# Side-chain preferences at a minibinder interface with archaemetzincin

The target was archaemetzincin from Saccharolobus islandicus, a member of a family of zinc metalloproteases. Its binding site consisted largely of loops, with exposed aromatic and aliphatic side chains lying among polar and charged ones.

Target sequence: MTEMKILIVTLTYIEKSIIDEIVNNLSSYGLEVDILFDSRKYLPISAFNWERLQYDAEKVLSFLKSKYDFNYDSIIFLADSDGYIDGYNFVFGLTIDNFAIIFLNRLREEFYNRKPDLELFMKRVVKEVTHEAGHTLGLGHCNTIGCVMNFSNTVEDVDKKQARFCKNCIYKIENLSKYLQRK

Starting design, a 68-residue minibinder: DEIVEILQRIIDKMASYLNPRLFNNDAQNGDRDDGGDDGDDDDDDDKFLKILMKILEKLAKILQKLQQ

This is the structural model for those sequences.
Amino acid sequence: MTEMKILIVTLTYIEKSIIDEIVNNLSSYGLEVDILFDSRKYLPISAFNWERLQYDAEKVLSFLKSKYDFNYDSIIFLADSDGYIDGYNFVFGLTIDNFAIIFLNRLREEFYNRKPDLELFMKRVVKEVTHEAGHTLGLGHCNTIGCVMNFSNTVEDVDKKQARFCKNCIYKIENLSKYLQRK
Amino acid sequence: DEIVEILQRIIDKMASYLNPRLFNNDAQNGDRDDGGDDGDDDDDDDKFLKILMKILEKLAKILQKLQQ
């Protein structure tokens, strides 16, 4: 069975323990996960909205998609920045097709003027990476209590859910994996 | 290369410091909060934030040129 392949591209330094936990969580589902540390891949300042002090996530993703031709089923970028889409005050991440961007800044306690908490940050990052990975693999949002595919409005919502897919979401991923093998 | 990375990090950190202090980012509303009843702060705090905004604007312009 050919496993679905995920590439995680870090555009900033991220602690190895966090990277390891991301890989462990996703690999437990039989997903192949590769990591690319690429400090040369900066968010385009042309996507920075001066009035909001945030990156326009759609512009960021459009730029990243235009610069890369990766042969992966899912490509997830991590940036230590803050992002938005029209109609929302912010987003933790955005997925378009098989490309995702995750904005790490609001997952940090420091954003809320609280003491740094690396363990809490790690738990949040693993949840958001797993969530956006689900989107890149074809999942929508899920209402099963605790499922990582629950929509989260706040970091507290992220803290309430698990880093794991529910049974229905696992079933959908497995069926999507079998479908892509036949191509 | 290193300069672009350093500037990017500075811009991101300054933006993360300034955003909560300049805007009411109550995410429960889904939109930007339209009701700000700001208490009168010392002029020194406002002046400091305005200086930081000017610095951030200059850094963003420099980074834009370096990324072209």
């Amino acid at each position: 069975m050919t496993e679905m392949k995920i590439l995680i591209v870090t555009l900033t330094y991220i602690e190895k323990s966090i990277i390891d936990e991301i890989v462990n969580n996703l690999s437990s589902y039989g997903l192949e996960v590769d990591i690319l540390f690429d400090s040369r891949k900066y968010l385009p300042i042309s996507a920075f909205n001066w009035e909001r002090l945030q990156y326009d996530a759609e512009k960021v993703l459009s730029f990243l998609k235009s610069k890369y031709d990766f042969n992966y089923d899912s490509i997830i970028f991590l940036a230590d920045s803050d992002g938005y889409i029209d109609g929302y005050n912010f987003v933790f991440g955005l997925t378009i097709d098989n490309f995702a961007i995750i904005f790490l800044n609001r997952l940090r306690e420091e954003f809320y003027n609280r003491k740094p908490d690396l363990e809490l940050f790690m738990k949040r990052v693993v949840k958001e990476v797993t969530h956006e990975a689900g989107h890149t693999l074809g999942l929508g949002h899920c209402n099963t209590i605790g499922c990582v595919m629950n929509f989260s409005n706040t970091v507290e919502d992220v803290d309430k859910k698990q880093a794991r897919f529910c049974k229905n979401c696992i079933y959908k991923i497995e069926n999507l994996s079998k479908y892509l093998q036949r191509k | 290369d290193e300069i672009v990375e350093i500037l990017q990090r500075i811009i991101d950190k300054m933006a993360s410091y300034l955003n909560p202090r300049l805007f009411n980012n109550d995410a429960q509303n889904g939109d930007r909060d339209d009701g700000g009843d700001d208490g009168d702060d010392d002029d020194d705090d406002d002046k400091f934030l305005k200086i930081l905004m000017k610095i951030l604007e200059k850094l963003a312009k420099i980074l834009q040129k370096l990324q072209q």

The binder had two helices joined by a long, acidic loop. Helix 1 ran past target residues Y42, Y55 and F48 towards F111, while helix 2 lay against the target's W50, L53 and I45. In each round, a script altered the running best, and the variant was compared with it. All structures and binding effects described here came from computation rather than measurement.

## The face of helix 1

The first round made the substitution R21→I at the end of helix 1, where the arginine had only grazed target N113. The variant's affinity was estimated to be lower than that of the starting design, which was retained. No reliable pose was obtained, so contacts could not explain the result. Isoleucine, being hydrophobic and β-branched, may have been poorly suited to the end of a helix at the rim of the interface.

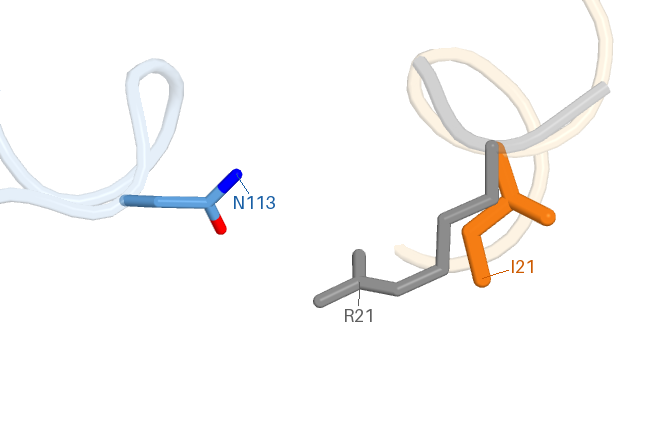
R21→I beside target N113, with the old side chain in gray, the new one in orange and the target residue in blue. These views use one predicted model apiece and draw its polar contacts as dashes; a bond that most other predictions lack is treated as absent in the text.

The second round introduced S16→N in helix 1, replacing a serine that scarcely reached target N105 and F111. This binder was expected to bind more avidly, and it became the running best. N16 packed against target N105 and formed hydrogen bonds with it and with the backbone of target D80. The longer amide side chain probably spanned a gap that serine could not. Nearby, binder N19 gained a hydrogen bond to target D82 and packing on target F111, although the hydrogen bonds from binder D12, N19 and Q67 to target S81, R52 and I45, respectively, were lost.

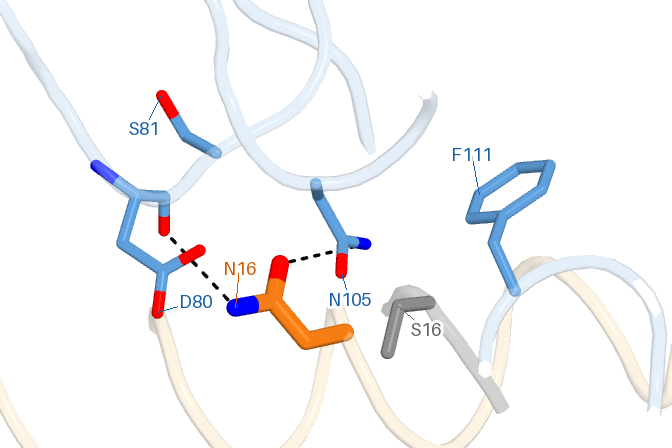
S16→N with target D80, S81, N105 and F111.

Next came R9→E in helix 1, where the arginine had formed a hydrogen bond to the backbone of target S39. In the prediction, the change seemed not to matter for binding, and it was not kept. E9 rested on target Y42 instead. Either the new contact compensated for the old, or neither contributed much.

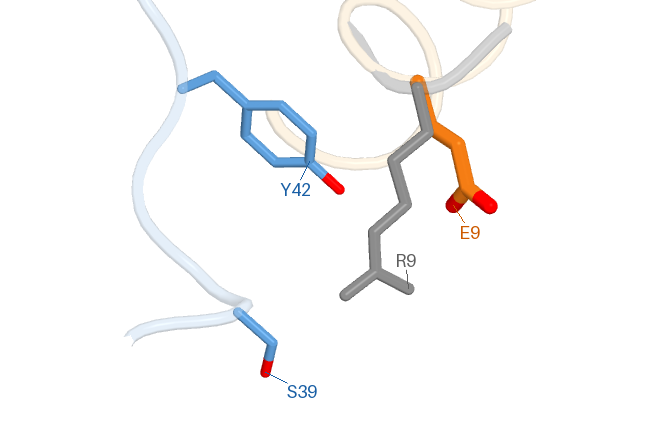
R9→E with target S39 and Y42.

The fourth round concerned Q8→H, at a helix 1 glutamine that had packed against target Y42 and formed a hydrogen bond with target Y55. The substitution improved modelled binding and was carried forward. H8 gave up the hydrogen bond and lay against both Y42 and I45 of the target, suggesting that a flat ring suited this largely nonpolar patch better than a flexible amide. On helix 2, binder M53 and A60 gained contacts with target E51 and F48, respectively.

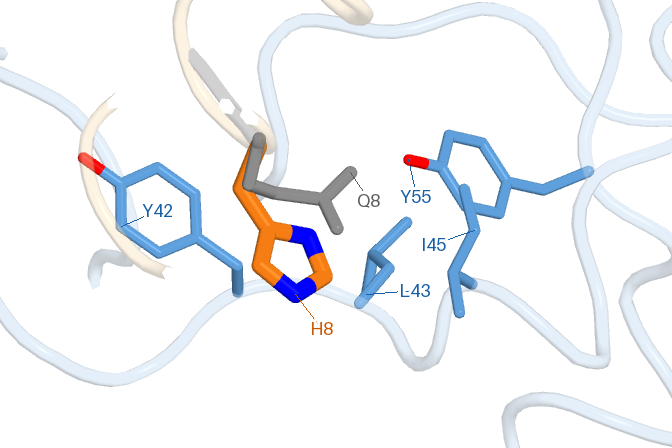
Q8→H with target Y42, L43, I45 and Y55.

## Both helices and the target segment from I45 to L53

The fifth round reversed a charge on helix 2 with E57→K, where the glutamate had lain against target W50. Affinity was estimated to be far lower than that of the running best, and E57 stayed. The lysine still touched W50, and binder N19 gained hydrogen bonds to the backbone of target R52 and L53, but the contacts just acquired by binder M53 and A60 disappeared. Helix 2 may therefore have settled less closely on the target.

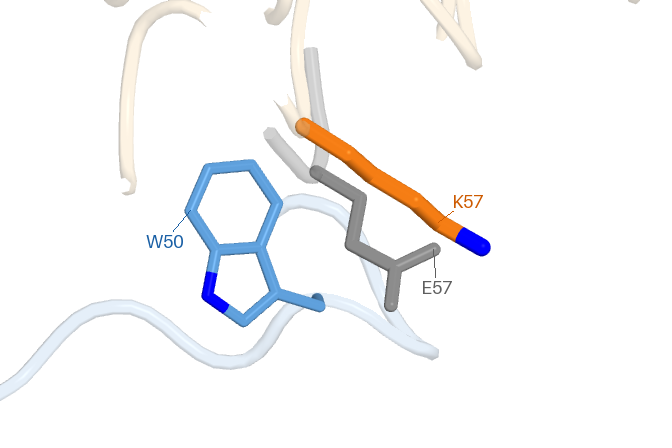
E57→K beside target W50.

Further along helix 2, Q64→K replaced a glutamine that had packed against target I45. The resulting binder was predicted to bind less avidly than the running best and was set aside. K64 kept the contact with I45, while binder M53 parted from target E51. A positive charge was perhaps less welcome than a neutral amide beside a hydrophobic residue, though the contacts offered little explanation.

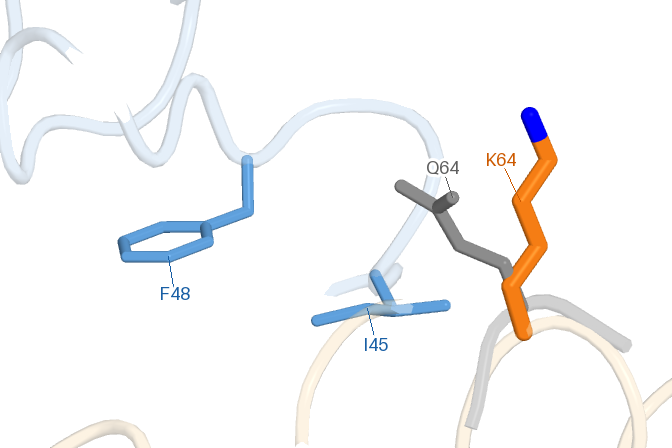
Q64→K with target I45 and F48.

The seventh round combined L18→M in helix 1 with D41→G in the loop. The leucine had only brushed target L53, and the aspartate had made no lasting contact. Together the substitutions seemed to hurt predicted binding, and neither was kept. M18 packed against target L53, G41 remained without a steady partner, and binder A60 lost target F48. The cost could have arisen from altered helix packing or from a more flexible, less acidic loop, and it could not be assigned to either substitution alone.

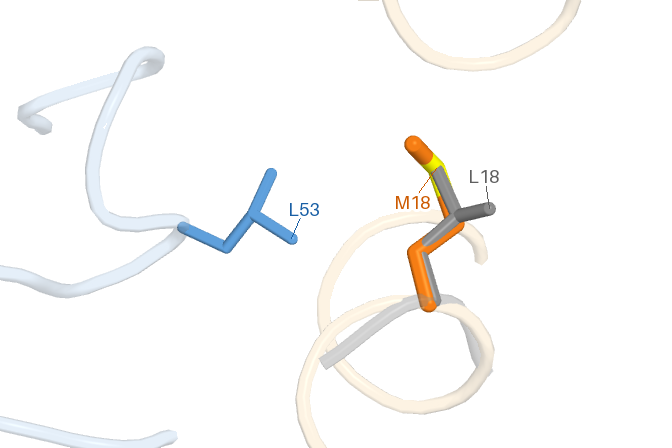
L18→M beside target L53.

The eighth round returned to the binder glutamate resting on target W50, this time with E57→R. The change greatly worsened computed binding and was discarded. Arginine preserved the W50 contact, and binder N19 regained its hydrogen bond to the backbone of target R52, but binder M53 and A60 again lost target E51 and F48. The resemblance to lysine suggested a shared cause, such as the removal of a negative charge or the introduction of a larger side chain.

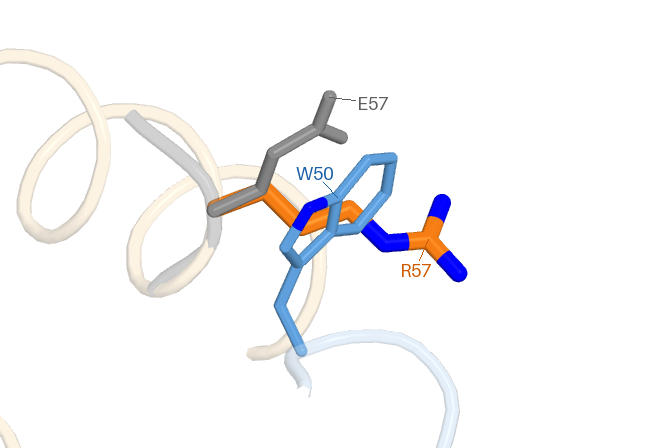
E57→R beside target W50.

## The two ends of helix 1

In the ninth round, P20→V replaced the proline that sat against target F111 near the end of helix 1. The variant's estimated affinity fell far below that of the running best, so the proline remained. The complex could not be modelled with confidence, leaving the valine's contacts unknown. Proline rings stack well on aromatic side chains and also restrain the backbone, and either property may have mattered here.

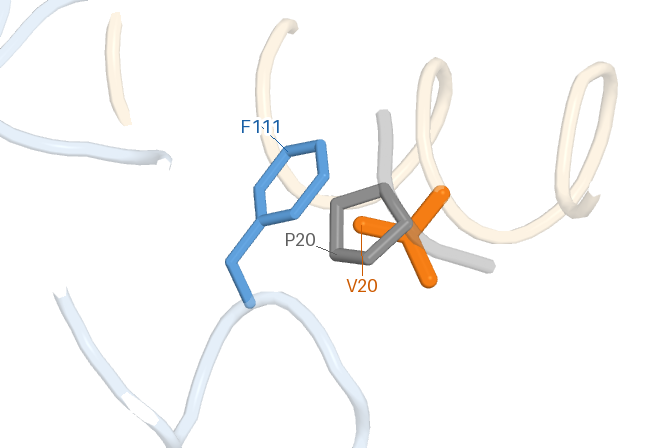
P20→V beside target F111.

The adjacent substitution, N19→Y, altered a residue that had packed against target L53 and F111 and formed a hydrogen bond with target D82. This binder was expected to bind about as avidly as the running best, which was left unchanged. Y19 retained the packing and took target R106 as its hydrogen-bond partner. Elsewhere, binder H8 gained a hydrogen bond to the backbone of target L43, binder Q28 lost its backbone hydrogen bond to target N89, and binder M53 lost target E51. These gains and losses apparently balanced.

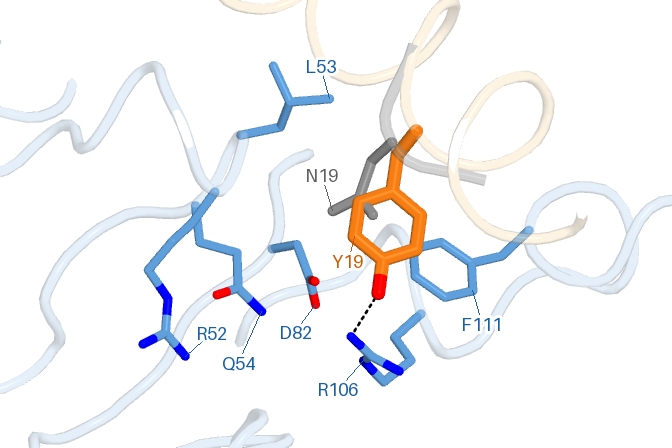
N19→Y with target residues including L53, D82, R106 and F111.

Near the start of helix 1, E5→D shortened a side chain that had touched target R40 and Y42. This appeared to make little difference to modelled binding and was not adopted. D5 reached only Y42, which implied that packing against target R40 was dispensable, at least while the negative charge was preserved.

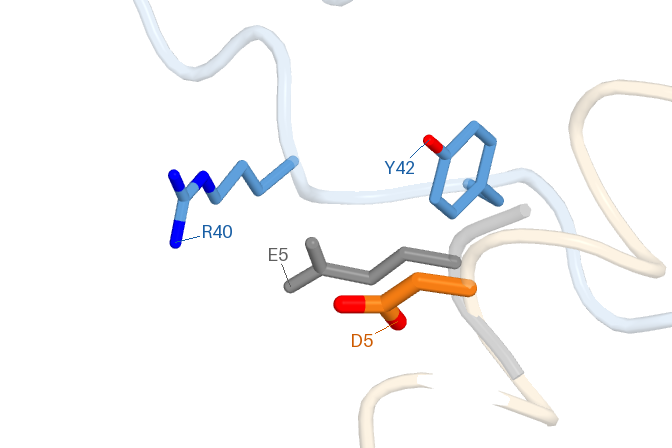
E5→D with target R40 and Y42.

## Acidic residues of the helices and loop

The twelfth round placed an aromatic ring on helix 2 through E57→F, again replacing the glutamate beside target W50. Predicted binding worsened sharply, and the running best stood. F57 packed against W50, binder N19 bonded to the backbone of target R52, and binder M53 and A60 lost target E51 and F48, just as with arginine. Since phenylalanine is neutral, added positive charge could not account for all three results. Glutamate's negative charge or smaller size more likely helped to seat the helix, although no salt bridge from it to the target was seen.

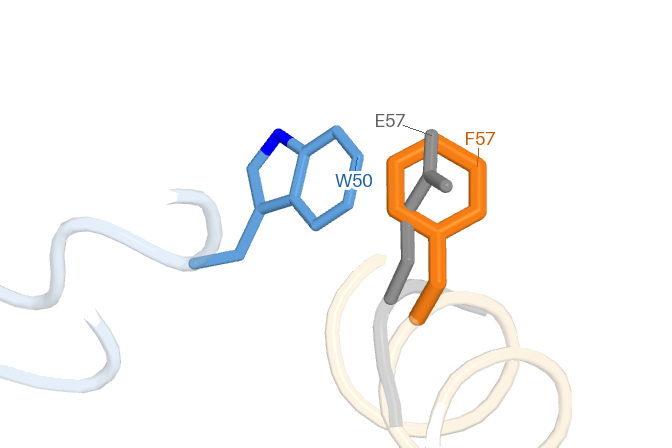
E57→F beside target W50.

In the loop, D31→E lengthened a residue whose backbone had formed a hydrogen bond with target N89. Affinity was estimated to be close to that of the running best, and D31 was retained. The bond persisted, as was reasonable for a main-chain interaction. A new hydrogen bond between the backbones of binder R32 and target G87 brought no evident benefit.

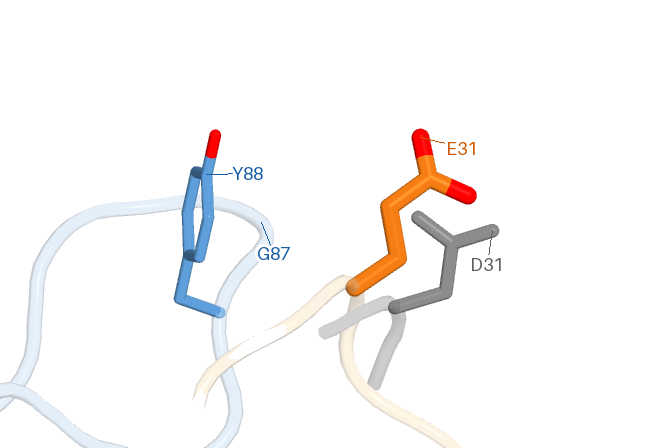
D31→E with target G87 and Y88.

The fourteenth round made D12→H in the middle of helix 1, where the aspartate had both packed against target Y55 and formed a hydrogen bond with it. The variant was predicted to bind much less avidly than the running best and was dropped. It yielded no dependable pose from which to read contacts. A short carboxylate is a good acceptor for a tyrosine hydroxyl, and the bulkier, mostly neutral histidine may have been unable to reproduce that fit.

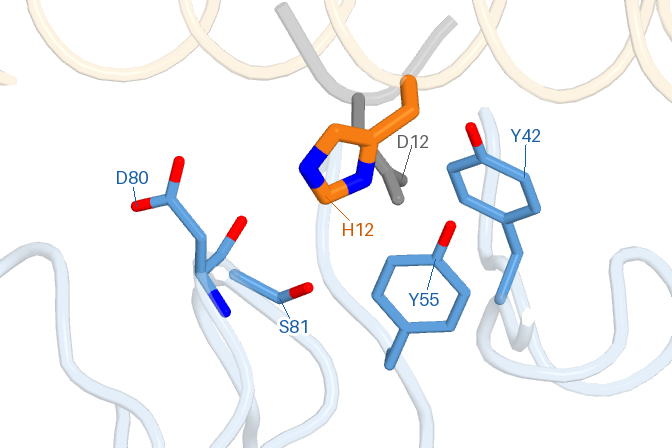
D12→H with target Y42, Y55, D80 and S81.

## Helix 2 and the rim near target F111

The fifteenth round paired M53→K with A60→T on helix 2. The methionine had lain against target W50, E51 and L53, and the alanine against target F48. The pair seemed to help binding in the prediction, and the variant became the running best. K53 left L53 but stayed on W50 and E51, adding a hydrogen bond to the E51 backbone, while T60 exchanged F48 for target I45 and W50. Lysine plausibly offered both a hydrocarbon stem for the tryptophan and an amine for the backbone carbonyl, and threonine may have filled more space than alanine. Neither was tested alone, so the gain belonged to the pair.

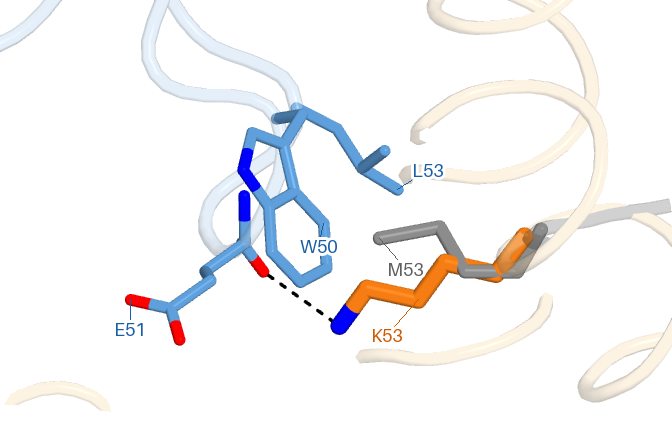
M53→K with target W50, E51 and L53.

At the tip of helix 2, Q67→E introduced a charge where the glutamine had made only glancing contact with target I45. The substitution left computed binding essentially alone and was not carried forward. E67 remained just as marginal, and binder R9 gained a contact with target Y42. Position 67 was probably too peripheral for this change to matter.

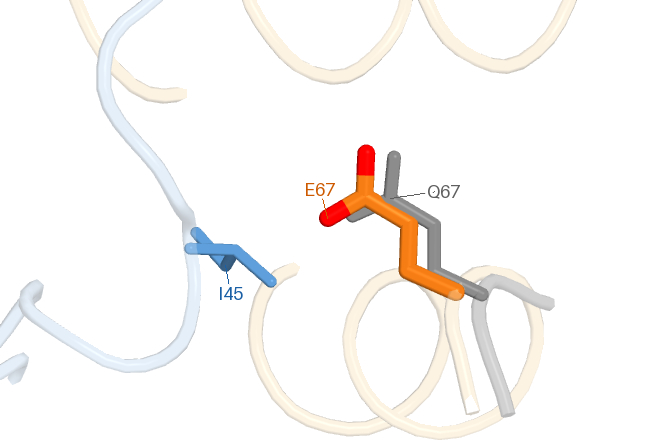
Q67→E beside target I45.

The seventeenth round made P20→G, removing the helix 1 proline ring that had rested on target F111. The variant's affinity was estimated to be lower than that of the running best, and it was rejected. G20 scarcely reached target F111 and N113, and binder D12 no longer packed against target Y55, although binder L18 gained packing on target L53. Taken with the larger predicted loss for valine, this suggested that proline supplied a combination of shape and rigidity that neither replacement could match.

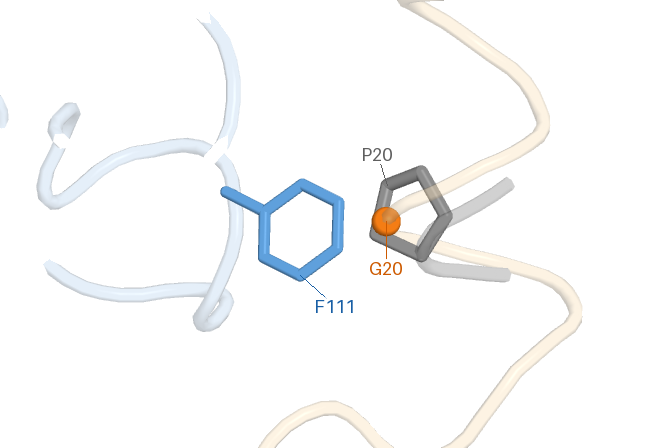
P20→G beside target F111.

## The interface as a whole

The best design overall was that of the fifteenth round, carrying Q8→H, S16→N, M53→K and A60→T. It was predicted to bind far better than the starting design, and its interface was modelled with confidence.

Final sequence: DEIVEILHRIIDKMANYLNPRLFNNDAQNGDRDDGGDDGDDDDDDDKFLKILKKILEKLTKILQKLQQ

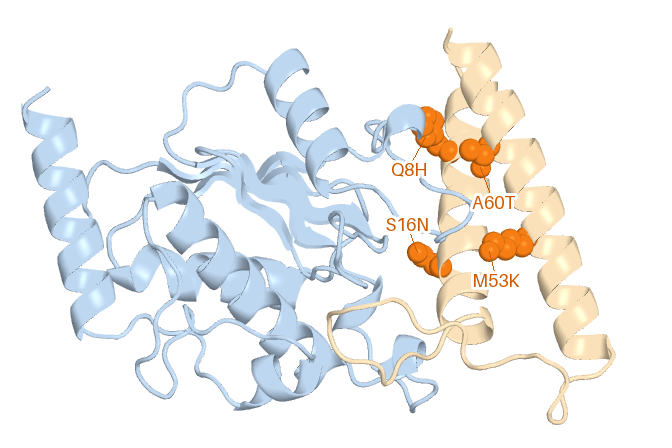
The final complex, with the target in pale blue, the binder in pale orange and the side chains that differ from the starting design as orange spheres.

On helix 1, the predictions favored histidine at position 8 against target Y42 and I45, aspartate at 12 for target Y55, asparagine at 16 to reach target D80 and N105, and proline at 20 against target F111. On helix 2, they favored glutamate at 57 beside target W50 and a neutral amide at 64 beside target I45. They also favored the pairing of lysine at 53, reaching the backbone of target E51, with threonine at 60 against target I45 and W50. Binder I11, A15, L56 and L63 provided nonpolar cover for target I45 and F48, although these positions were never varied.

The substitutions tried at binder positions 5, 9, 19, 31 and 67 made little predicted difference. The predictions weighed most heavily against lysine, arginine or phenylalanine at 57, histidine at 12 and valine at 20. They also disfavored glycine at 20, isoleucine at 21, lysine at 64 and the combination of L18→M with D41→G. Overall, they favored close packing on the target's exposed nonpolar residues, supported by polar groups of suitable reach, over the simple addition of hydrophobic bulk.